# Editing an antibody against a rotifer cytidyltransferase-like protein

The starting design is an antibody Fv that sits across a helical stretch near the target's N-terminus. The target is a cytidyltransferase-like domain-containing protein from Bdelloidea, possibly just one domain of it. All structures and binding effects here are model predictions, and experiments might show otherwise.

Target: MHSESTTDLSNLHFNLNSNIGDRDNVVLIMTGALNPIHRGHISIMIKTREHLERVNNFNVIAGYISPTHDDYVRRKLKNELILGRHRIEMCRRAIDEARQQHWLSIDKAECVGKLTFSPIH

Starting design: VH: EVQLVESGGDLVKPGGSLKLSCAASRFTFSDYAMSWVRQTPDKRLEWVATIVGIDSYTYYPDSVKGRFTISRDNAKNTLYLQMSSLRSEDTAMYYCARHEYGSLYYWGQGTSVTVSS VL: DVVMTQTPLSLPVSLGDQASISCRSSQSLPQSYGGSYLHWYLQKPGQSPKVLMYKASNRASGVSDRFSGSGSGTDFTLKISRVEAEDLGVYFCSQILQKSATFGAGTKLELK

Predicted complex (target, then binder):
């Protein structure tokens, strides 16, 4: 029943409040089935951050990995569906194994129900 | 020219409580993450608490979690540390610090807390 | 928790010497475009700590170019090219990342 925010903004706020600099702040978002997530997904986030910071002089303050809703995944992947709560946990473990938890977070809104957004910076 | 001034340090008995304050000036206080760091008598530095942002995310090491509460009043440009269930190992000089460049870039002069029977 | 190990704990020097201080983390520290998330502080006698270097190799405002920092991953080094009397004190490394912060035990730079 709870329809409040499912997005942990702690990385975004910490990095924003700890790096008050002169570069534009940006947030990266990756969406997909992530059934399950693999190292390629994390690598894309890292490489994109590096590109934006080096080439575009952005400050990437947070990245969000957003697994899609079970209904979408069921239609696309059918019997290979991993339920959203498990896909979320697999994403968390992948972030921790890659040592990226200081900026990467999971956005659970699409997986667990209605989409809830908080202002990004 | 950032200015941070701690106050409220005192001598207290074990099990007691104490509230520290840090008056901040010469910057937009609400924009910055703030921390408390203590220096124990053996001169080691220990991080104690951090408070972040509009949503007031707070972080603590296990050694103080449940006993200490960091808070801020952005209208008064003041950072607080509420300490309870004080122990002798909480004896230290307590500094407030402002984050910048991912580091504890600006430090106050400290306020002394002694927990002794 | 990430443990920060400094060596040496005491570093006796003569003025004009080159000095080198090591900091090792128990886990690899992440890096961004601006550097590794490792910081150095100097506490002079009777004073509070002050930031010296941030993100491994960036000097804080007003810090002499006699100071340089290097390293990545788990191994970091602070060097002083020519020690002056004002450099004496205790040097701390730290990481303040992953929602927790830890400090090394400190390296006391002192005259022989």
């Amino acid at each position: 029943m709870h329809s409040e925010s499912t997005t942990d903004l702690s990385n975004l706020h910490f990095n924003l409040n700890s790096n008050i600099g002169d570069r534009d702040n940006v947030v990266l978002i990756m969406t997909g089935a992530l059934n399950p997530i693999h190292r390629g997904h994390i690598s894309i986030m890292i490489k994109t951050r590096e590109h934006l910071e080096r080439v575009n002089n952005f400050n990437v303050i947070a990245g969000y990995i957003s697994p899609t809703h079970d209904d979408y995944v069921r239609r696309k992947l059918k019997n290979e569906l991993i339920l959203g709560r498990h896909r979320i946990e697999m994403c968390r473990r992948a972030i921790d194994e890659a040592r990226q938890q200081h900026w990467l977070s999971i956005d659970k809104a699409e997986c667990v129900g209605k989409l809830t957004f908080s202002p990004i910076h | 020219e950032v200015q941070l001034v701690e106050s409220g340090g005192d001598l207290v008995k074990p099990g007691g409580s104490l509230k520290l304050s840090c008056a901040a000036s010469r910057f937009t206080f609400s924009d910055y993450a703030m921390s408390w760091v203590r220096q124990t008598p053996d001169k080691r530095l220990e991080w104690v608490a951090t408070i972040v942002g509009i949503d007031s995310y707070t972080y603590y090491p296990d050694s103080v979690k449940g006993r200490f509460t960091i808070s801020r009043d952005n209208a008064k440009n003041t950072l607080y540390l509420q300490m309870s269930s004080l122990r002798s190992e909480d004896t230290a000089m307590y500094y407030c610090a402002r984050h910048e460049y991912g580091s504890l870039y600006y430090w106050g002069q400290g306020t002394s807390v002694t927990v002794s029977s | 928790d990430v443990v920060m190990t400094q060596t040496p704990l005491s570093l006796p020097v003569s003025l004009g010497d080159q000095a080198s201080i090591s900091c090792r983390s128990s886990q690899s520290l992440p890096q961004s475009y601006g550097g590794s998330y490792l910081h150095w502080y100097l506490q002079k006698p009777g004073q509070s700590p002050k930031v010296l270097m941030y993100k491994a190799s960036n000097r804080a405002s007003g810090v002499s170019d006699r100071f340089s920092g290097s390293g990545s991953g788990t191994d970091f080094t602070l060097k002083i090219s020519r020690v002056e009397a004002e450099d004496l004190g205790v040097y701390f490394c730290s990481q303040i990342l992953q929602k927790s912060a830890t400090f090394g035990a400190g390296t006391k730079l002192e005259l022989k």

Heavy and light chain residues carry H: and L:, numbered sequentially along each chain, while target residues have no prefix. The heavy loops cover L9 through I20, making backbone hydrogen bonds to N17 and S18. The light loops reach N11, E53, R54, R99, Q101 and H102. Each variant is compared with the parent, the best design so far.

## H:Y32G, H:Y57N and L:I96L

H:Y32 in CDR-H1 rests against I20, H:Y57 in CDR-H2 covers L9, S10 and H13, and L:I96 in CDR-L3 grazes F14. What happens when all three change?

Predicted affinity holds about steady. H:N57 hydrogen-bonds to D8 and L:L96 meets F14, but the pose shifts and N17 loses its bonds to H:A33 and H:G53. Gains and losses may cancel.

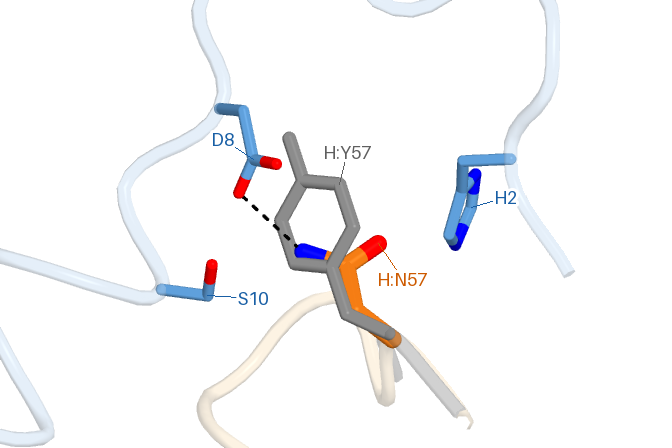
H:Y57N near D8 and S10, with the old binder overlaid on the new pose, the old side chain gray, the new one orange and target residues blue. In every panel, a dashed line is a polar contact in that particular model; a bond that most other predictions lack is treated as absent in the text.

## H:Y101H, H:G102E and L:S32D

In CDR-H3, H:Y101 and H:G102 bond backbone to backbone with S18, and the glycine also bonds to N19. L:S32 in CDR-L1 brushes R49 and E53. How do more polar replacements fare?

The calculation shows little difference. L:D32 forms a salt bridge with R49 and H:E102 bonds to N19, but position 102 loses its backbone link to S18, possibly offsetting the new charge pair.

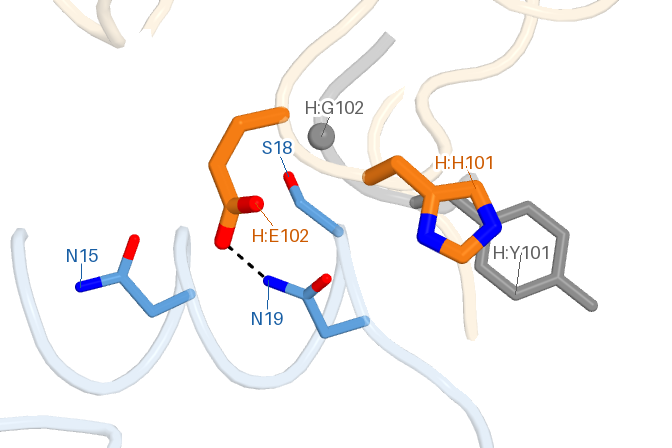
H:G102E and H:Y101H beside N15, S18 and N19.

## H:G53H, L:Q27Y and L:Y37W

The backbone of H:G53 in CDR-H2 bonds to N17. In CDR-L1, L:Q27 bonds to R99 and L:Y37 skims R49. What does added bulk do?

The modelled interaction gets weaker, and no reliable pose emerges. Histidine might crowd N17, but any of the edits could be responsible.

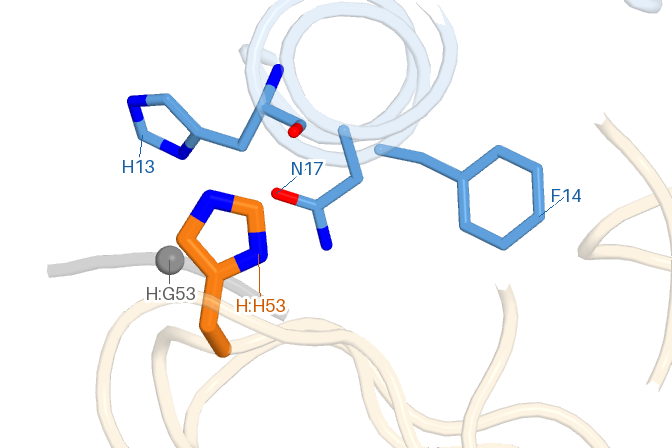
H:G53H with H13, F14 and N17.

## H:V52Y, L:Q27Y and L:Y37W

What if the same light chain edits accompany a tyrosine at H:V52, which lies against H13 and F14 in CDR-H2?

This variant also comes out behind in the prediction, with an uncertain placement. Suspicion falls on the shared pair, although both heavy chain edits could be too bulky.

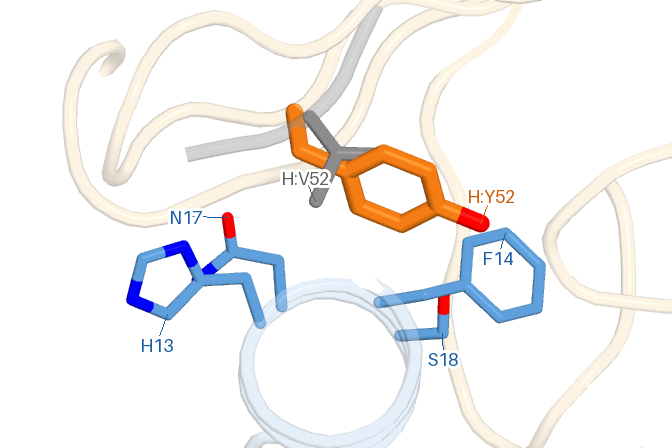
H:V52Y, overlaid on the parent's pose, near H13, F14, N17 and S18.

## L:Q27E

L:Q27 leans on R99 and hydrogen-bonds to it. Does a negative charge here matter?

Predicted affinity is essentially unchanged. Glutamate makes a salt bridge with R99, perhaps worth no more than the bond it replaces once both charges shed water.

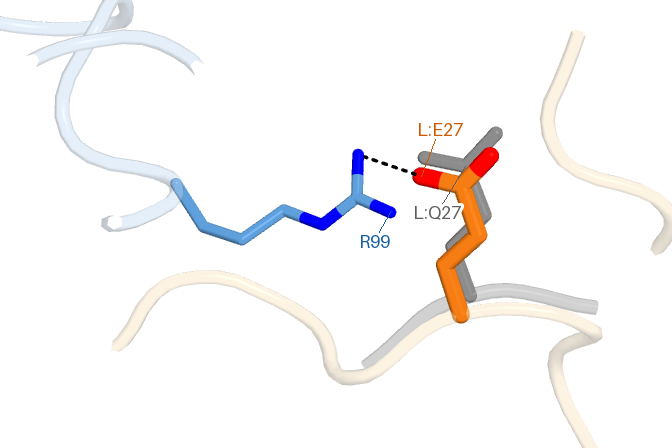
L:Q27E next to R99.

## H:G102H

H:G102 reaches S18 and N19 through its backbone alone. What comes of giving it a ring?

Predicted affinity increases, and this variant becomes the parent. Histidine keeps the S18 backbone bond and settles against N15 and N19, while neighboring H:E100 also meets N19. Unlike the earlier glutamate, it seems to add surface while preserving the backbone pairing.

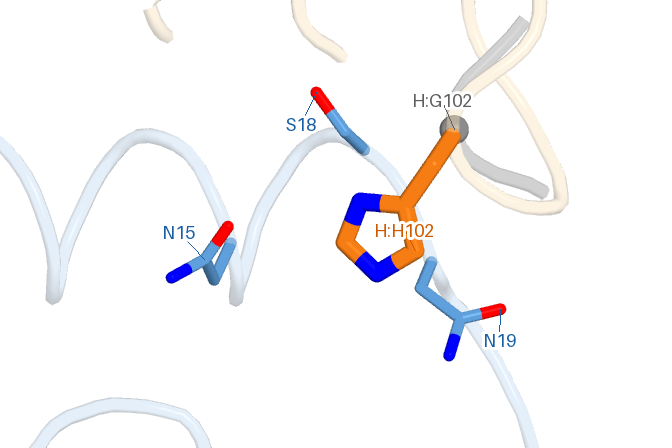
H:G102H among N15, S18 and N19.

## H:V52D, H:Y57D and H:E100T

H:V52 touches H13, F14 and N17, and H:Y57 covers L9, S10 and H13. H:E100 in CDR-H3 lies along N19 and I20, bonding to the I20 backbone. How do short polar residues compare?

The result is a predicted loss. All three replacements make only glancing contact. Aspartate is probably a poor neighbor for the F14 ring, though its share of the loss is unknown.

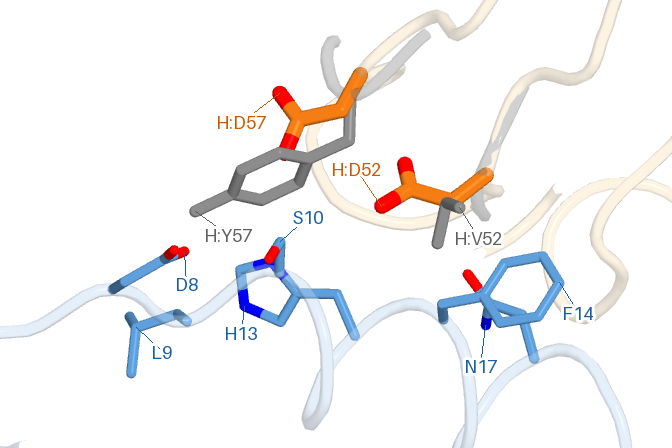
H:V52D and H:Y57D with D8, L9, S10, H13, F14 and N17.

## L:S36T and L:Q98N

L:S36 in CDR-L1 has no lasting target contact, while L:Q98 in CDR-L3 bonds to Q101. What follows from these conservative swaps?

The modelled interaction gets stronger, and both edits carry forward. L:N98 nestles against Q101 and H102 and bonds to the H102 backbone. The shorter amide may fit better, but an indirect effect of L:T36, still out of contact, remains possible.

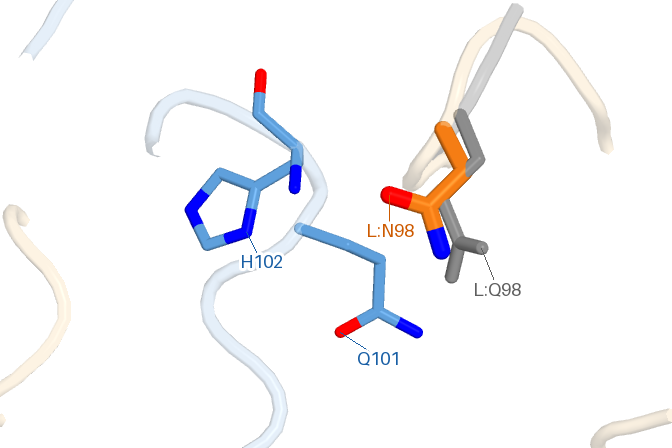
L:Q98N beside Q101 and H102.

## H:G53R and H:Y57R

H:G53 bonds to N17, and H:Y57 bonds to the L9 backbone while covering S10 and H13. What do arginines do here?

Predicted affinity decreases sharply, leaving no dependable pose. Both variants that enlarge H:G53 fall behind, suggesting limited room there, though neither isolates that edit.

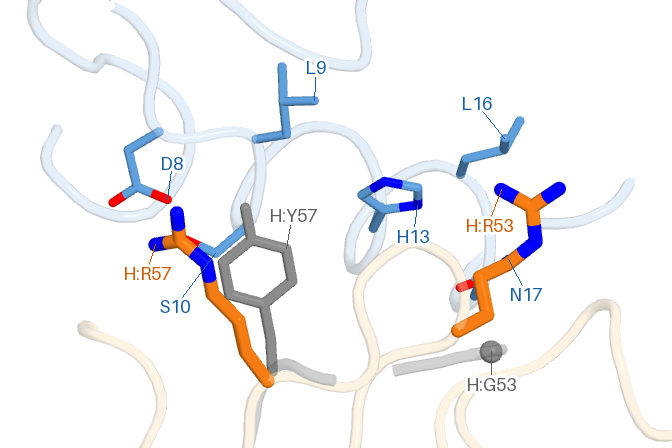
H:Y57R and H:G53R, overlaid on the parent's pose, near D8, L9, S10, H13, L16 and N17.

## H:A33V

H:A33 in CDR-H1 touches F14 and N17 and pairs with the N17 backbone. How does a branched side chain compare?

Valine is disfavored by the calculation. It keeps those contacts, but H:T50 loses F14 and H:G53 loses its N17 bond. The extra bulk probably nudges CDR-H2 away.

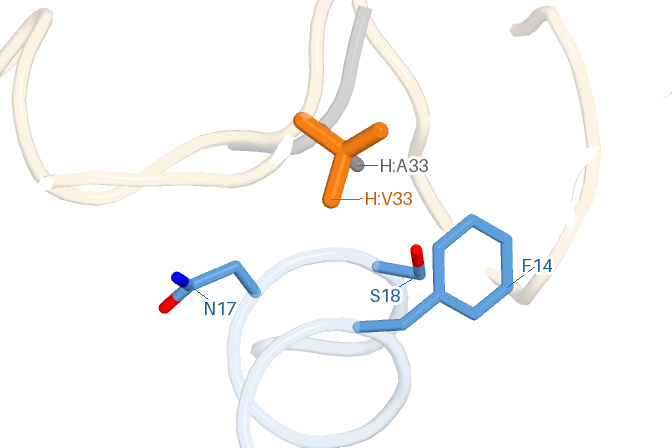
H:A33V with F14, N17 and S18.

## H:Y57E and L:S32Y

H:Y57 spans L9, S10 and H13, whereas L:S32 makes no consistent contact. What if one site loses a tyrosine and the other gains one?

The prediction is roughly a tie. L:Y32 lies against R49 and H102 and bonds to Q100, H102 and W103, while H:E57 retains only S10. H:A33 and H:T50 slip off F14, which may cancel any benefit.

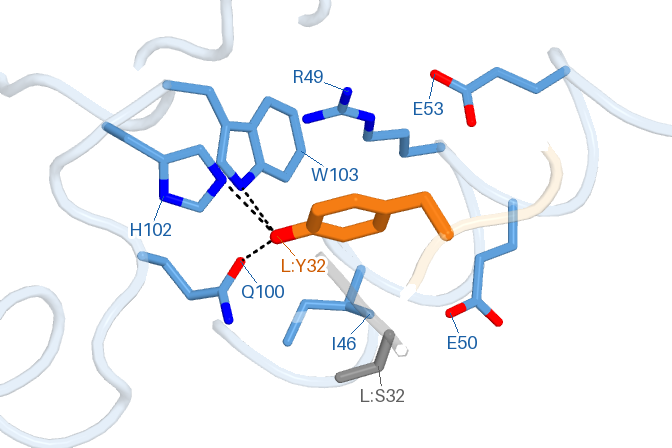
L:S32Y near R49, Q100, H102 and W103, with the old binder overlaid on the new pose.

## H:E100Q, L:Q27W and L:I96L

H:E100 holds N19 and I20. In this parent, L:Q27 only grazes R99 and L:I96 has no persistent contact. How does this trio fare?

It brings a predicted gain and becomes the parent. H:Q100 keeps the glutamate's contacts, L:W27 lies against R99, L:L96 reaches F14, and H:H102 adds bonds to S18 and N19. Tryptophan suits arginine's flat, charged end and leucine suits an aromatic ring, but credit cannot be divided. L:I96L also appeared in an earlier tie.

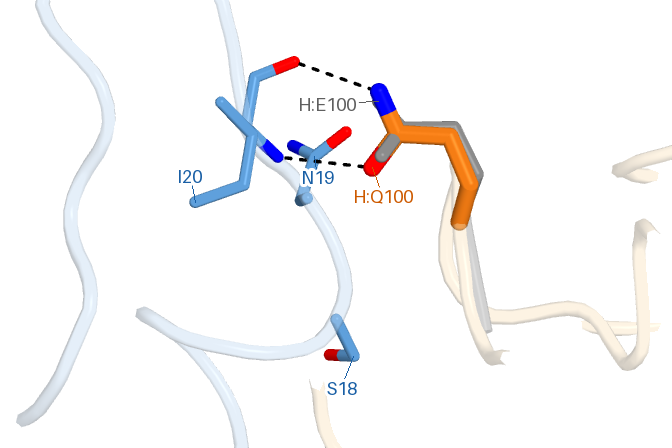
H:E100Q alongside S18, N19 and I20.

## L:K99L

L:K99 in CDR-L3 bonds to N11 and stretches along N11 and F14. What does a purely hydrophobic residue do?

The modelled interaction weakens. Leucine keeps F14 but loses N11, and H:A33, H:T50 and H:V52 all come off F14. Lysine likely suits this spot by offering both a carbon chain and a polar tip.

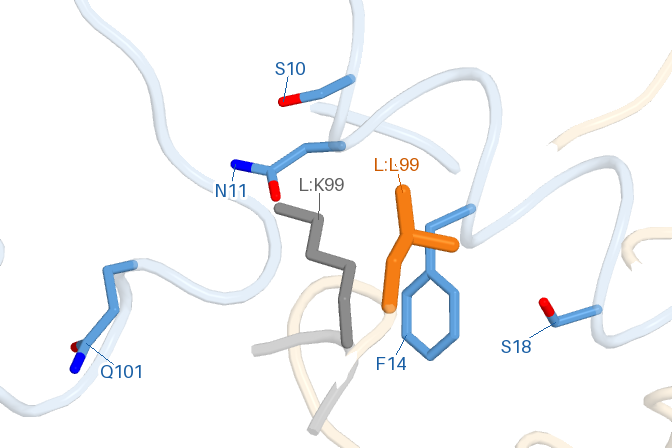
L:K99L with S10, N11, F14, S18 and Q101.

## H:Y57A

H:Y57 bonds to the L9 backbone and lies over L9, S10 and H13. How much depends on its ring?

Predicted affinity hardly moves. Alanine has no stable contact, but H:V52 and H:I54 pick up N17, and H:I54 meets L16. The loop apparently compensates, consistent with the ties involving asparagine and glutamate. The aspartate and arginine variants may therefore have suffered from their accompanying edits.

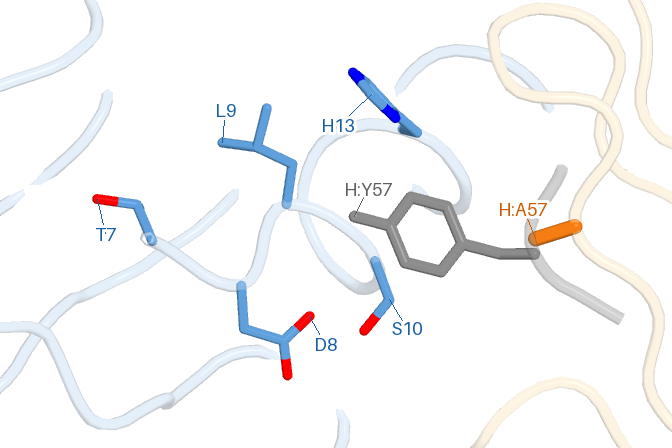
H:Y57A near T7, D8, L9, S10 and H13.

## H:Y32N, L:Y33N and L:N98M

H:Y32 touches I20, L:Y33 in CDR-L1 spreads across R23, E53 and R54, and L:N98 bonds to the H102 backbone. What happens when these are replaced together?

The outcome is a large predicted loss. H:N32 scarcely reaches I20, L:M98 cannot make the amide's bond, and L:N33 gives up R54 despite bonding to R23, E53 and N59. Contacts with F14 and N17 also slip. The new polar bonds seem insufficient to cover the combined losses.

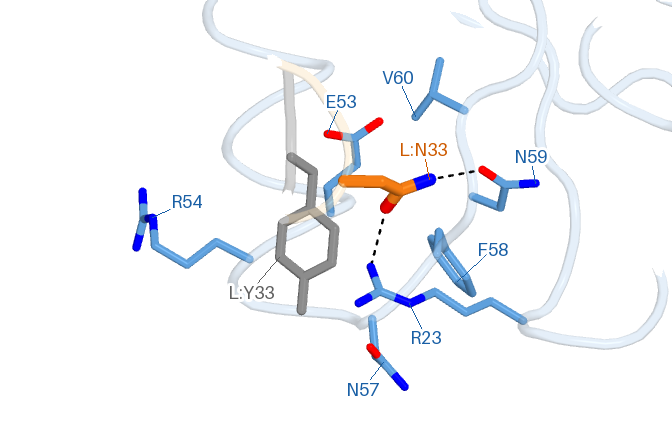
L:Y33N among R23, E53, R54 and N59.

## What this target wants

The best design carries H:E100Q, H:G102H, L:Q27W, L:S36T, L:I96L and L:Q98N. It comes out far ahead of the start in the prediction, with moderate confidence in its interface.

Final design: VH: EVQLVESGGDLVKPGGSLKLSCAASRFTFSDYAMSWVRQTPDKRLEWVATIVGIDSYTYYPDSVKGRFTISRDNAKNTLYLQMSSLRSEDTAMYYCARHQYHSLYYWGQGTSVTVSS VL: DVVMTQTPLSLPVSLGDQASISCRSSWSLPQSYGGTYLHWYLQKPGQSPKVLMYKASNRASGVSDRFSGSGSGTDFTLKISRVEAEDLGVYFCSQLLNKSATFGAGTKLELK

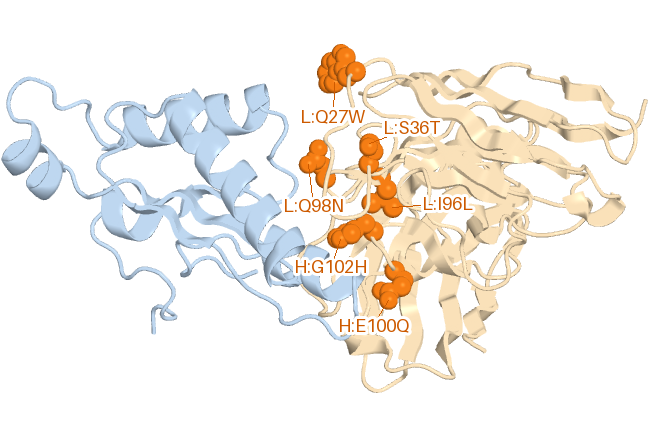
The final complex, with the target pale blue, the binder pale orange and side chains that differ from the start as orange spheres.

The predictions favor a close fit along F14 to I20, with backbone bonds to N17 and S18 intact. Single edits give the clearest guidance: histidine at H:102 against N15 and N19, small alanine at H:33, and lysine at L:99 to reach both N11 and F14.

Combined edits suggest keeping glycine at H:53, valine at H:52 and leucine at L:96 around F14 and N17, plus glutamine at H:100 for I20. They also point to asparagine at L:98 for the H102 backbone, tryptophan at L:27 for R99, and tyrosines at H:32 and L:33.

The calculation discourages crowding N17 or losing the polar link to N11. Added salt bridges bring no clear predicted gain, and H:Y57, for all its contacts, appears replaceable.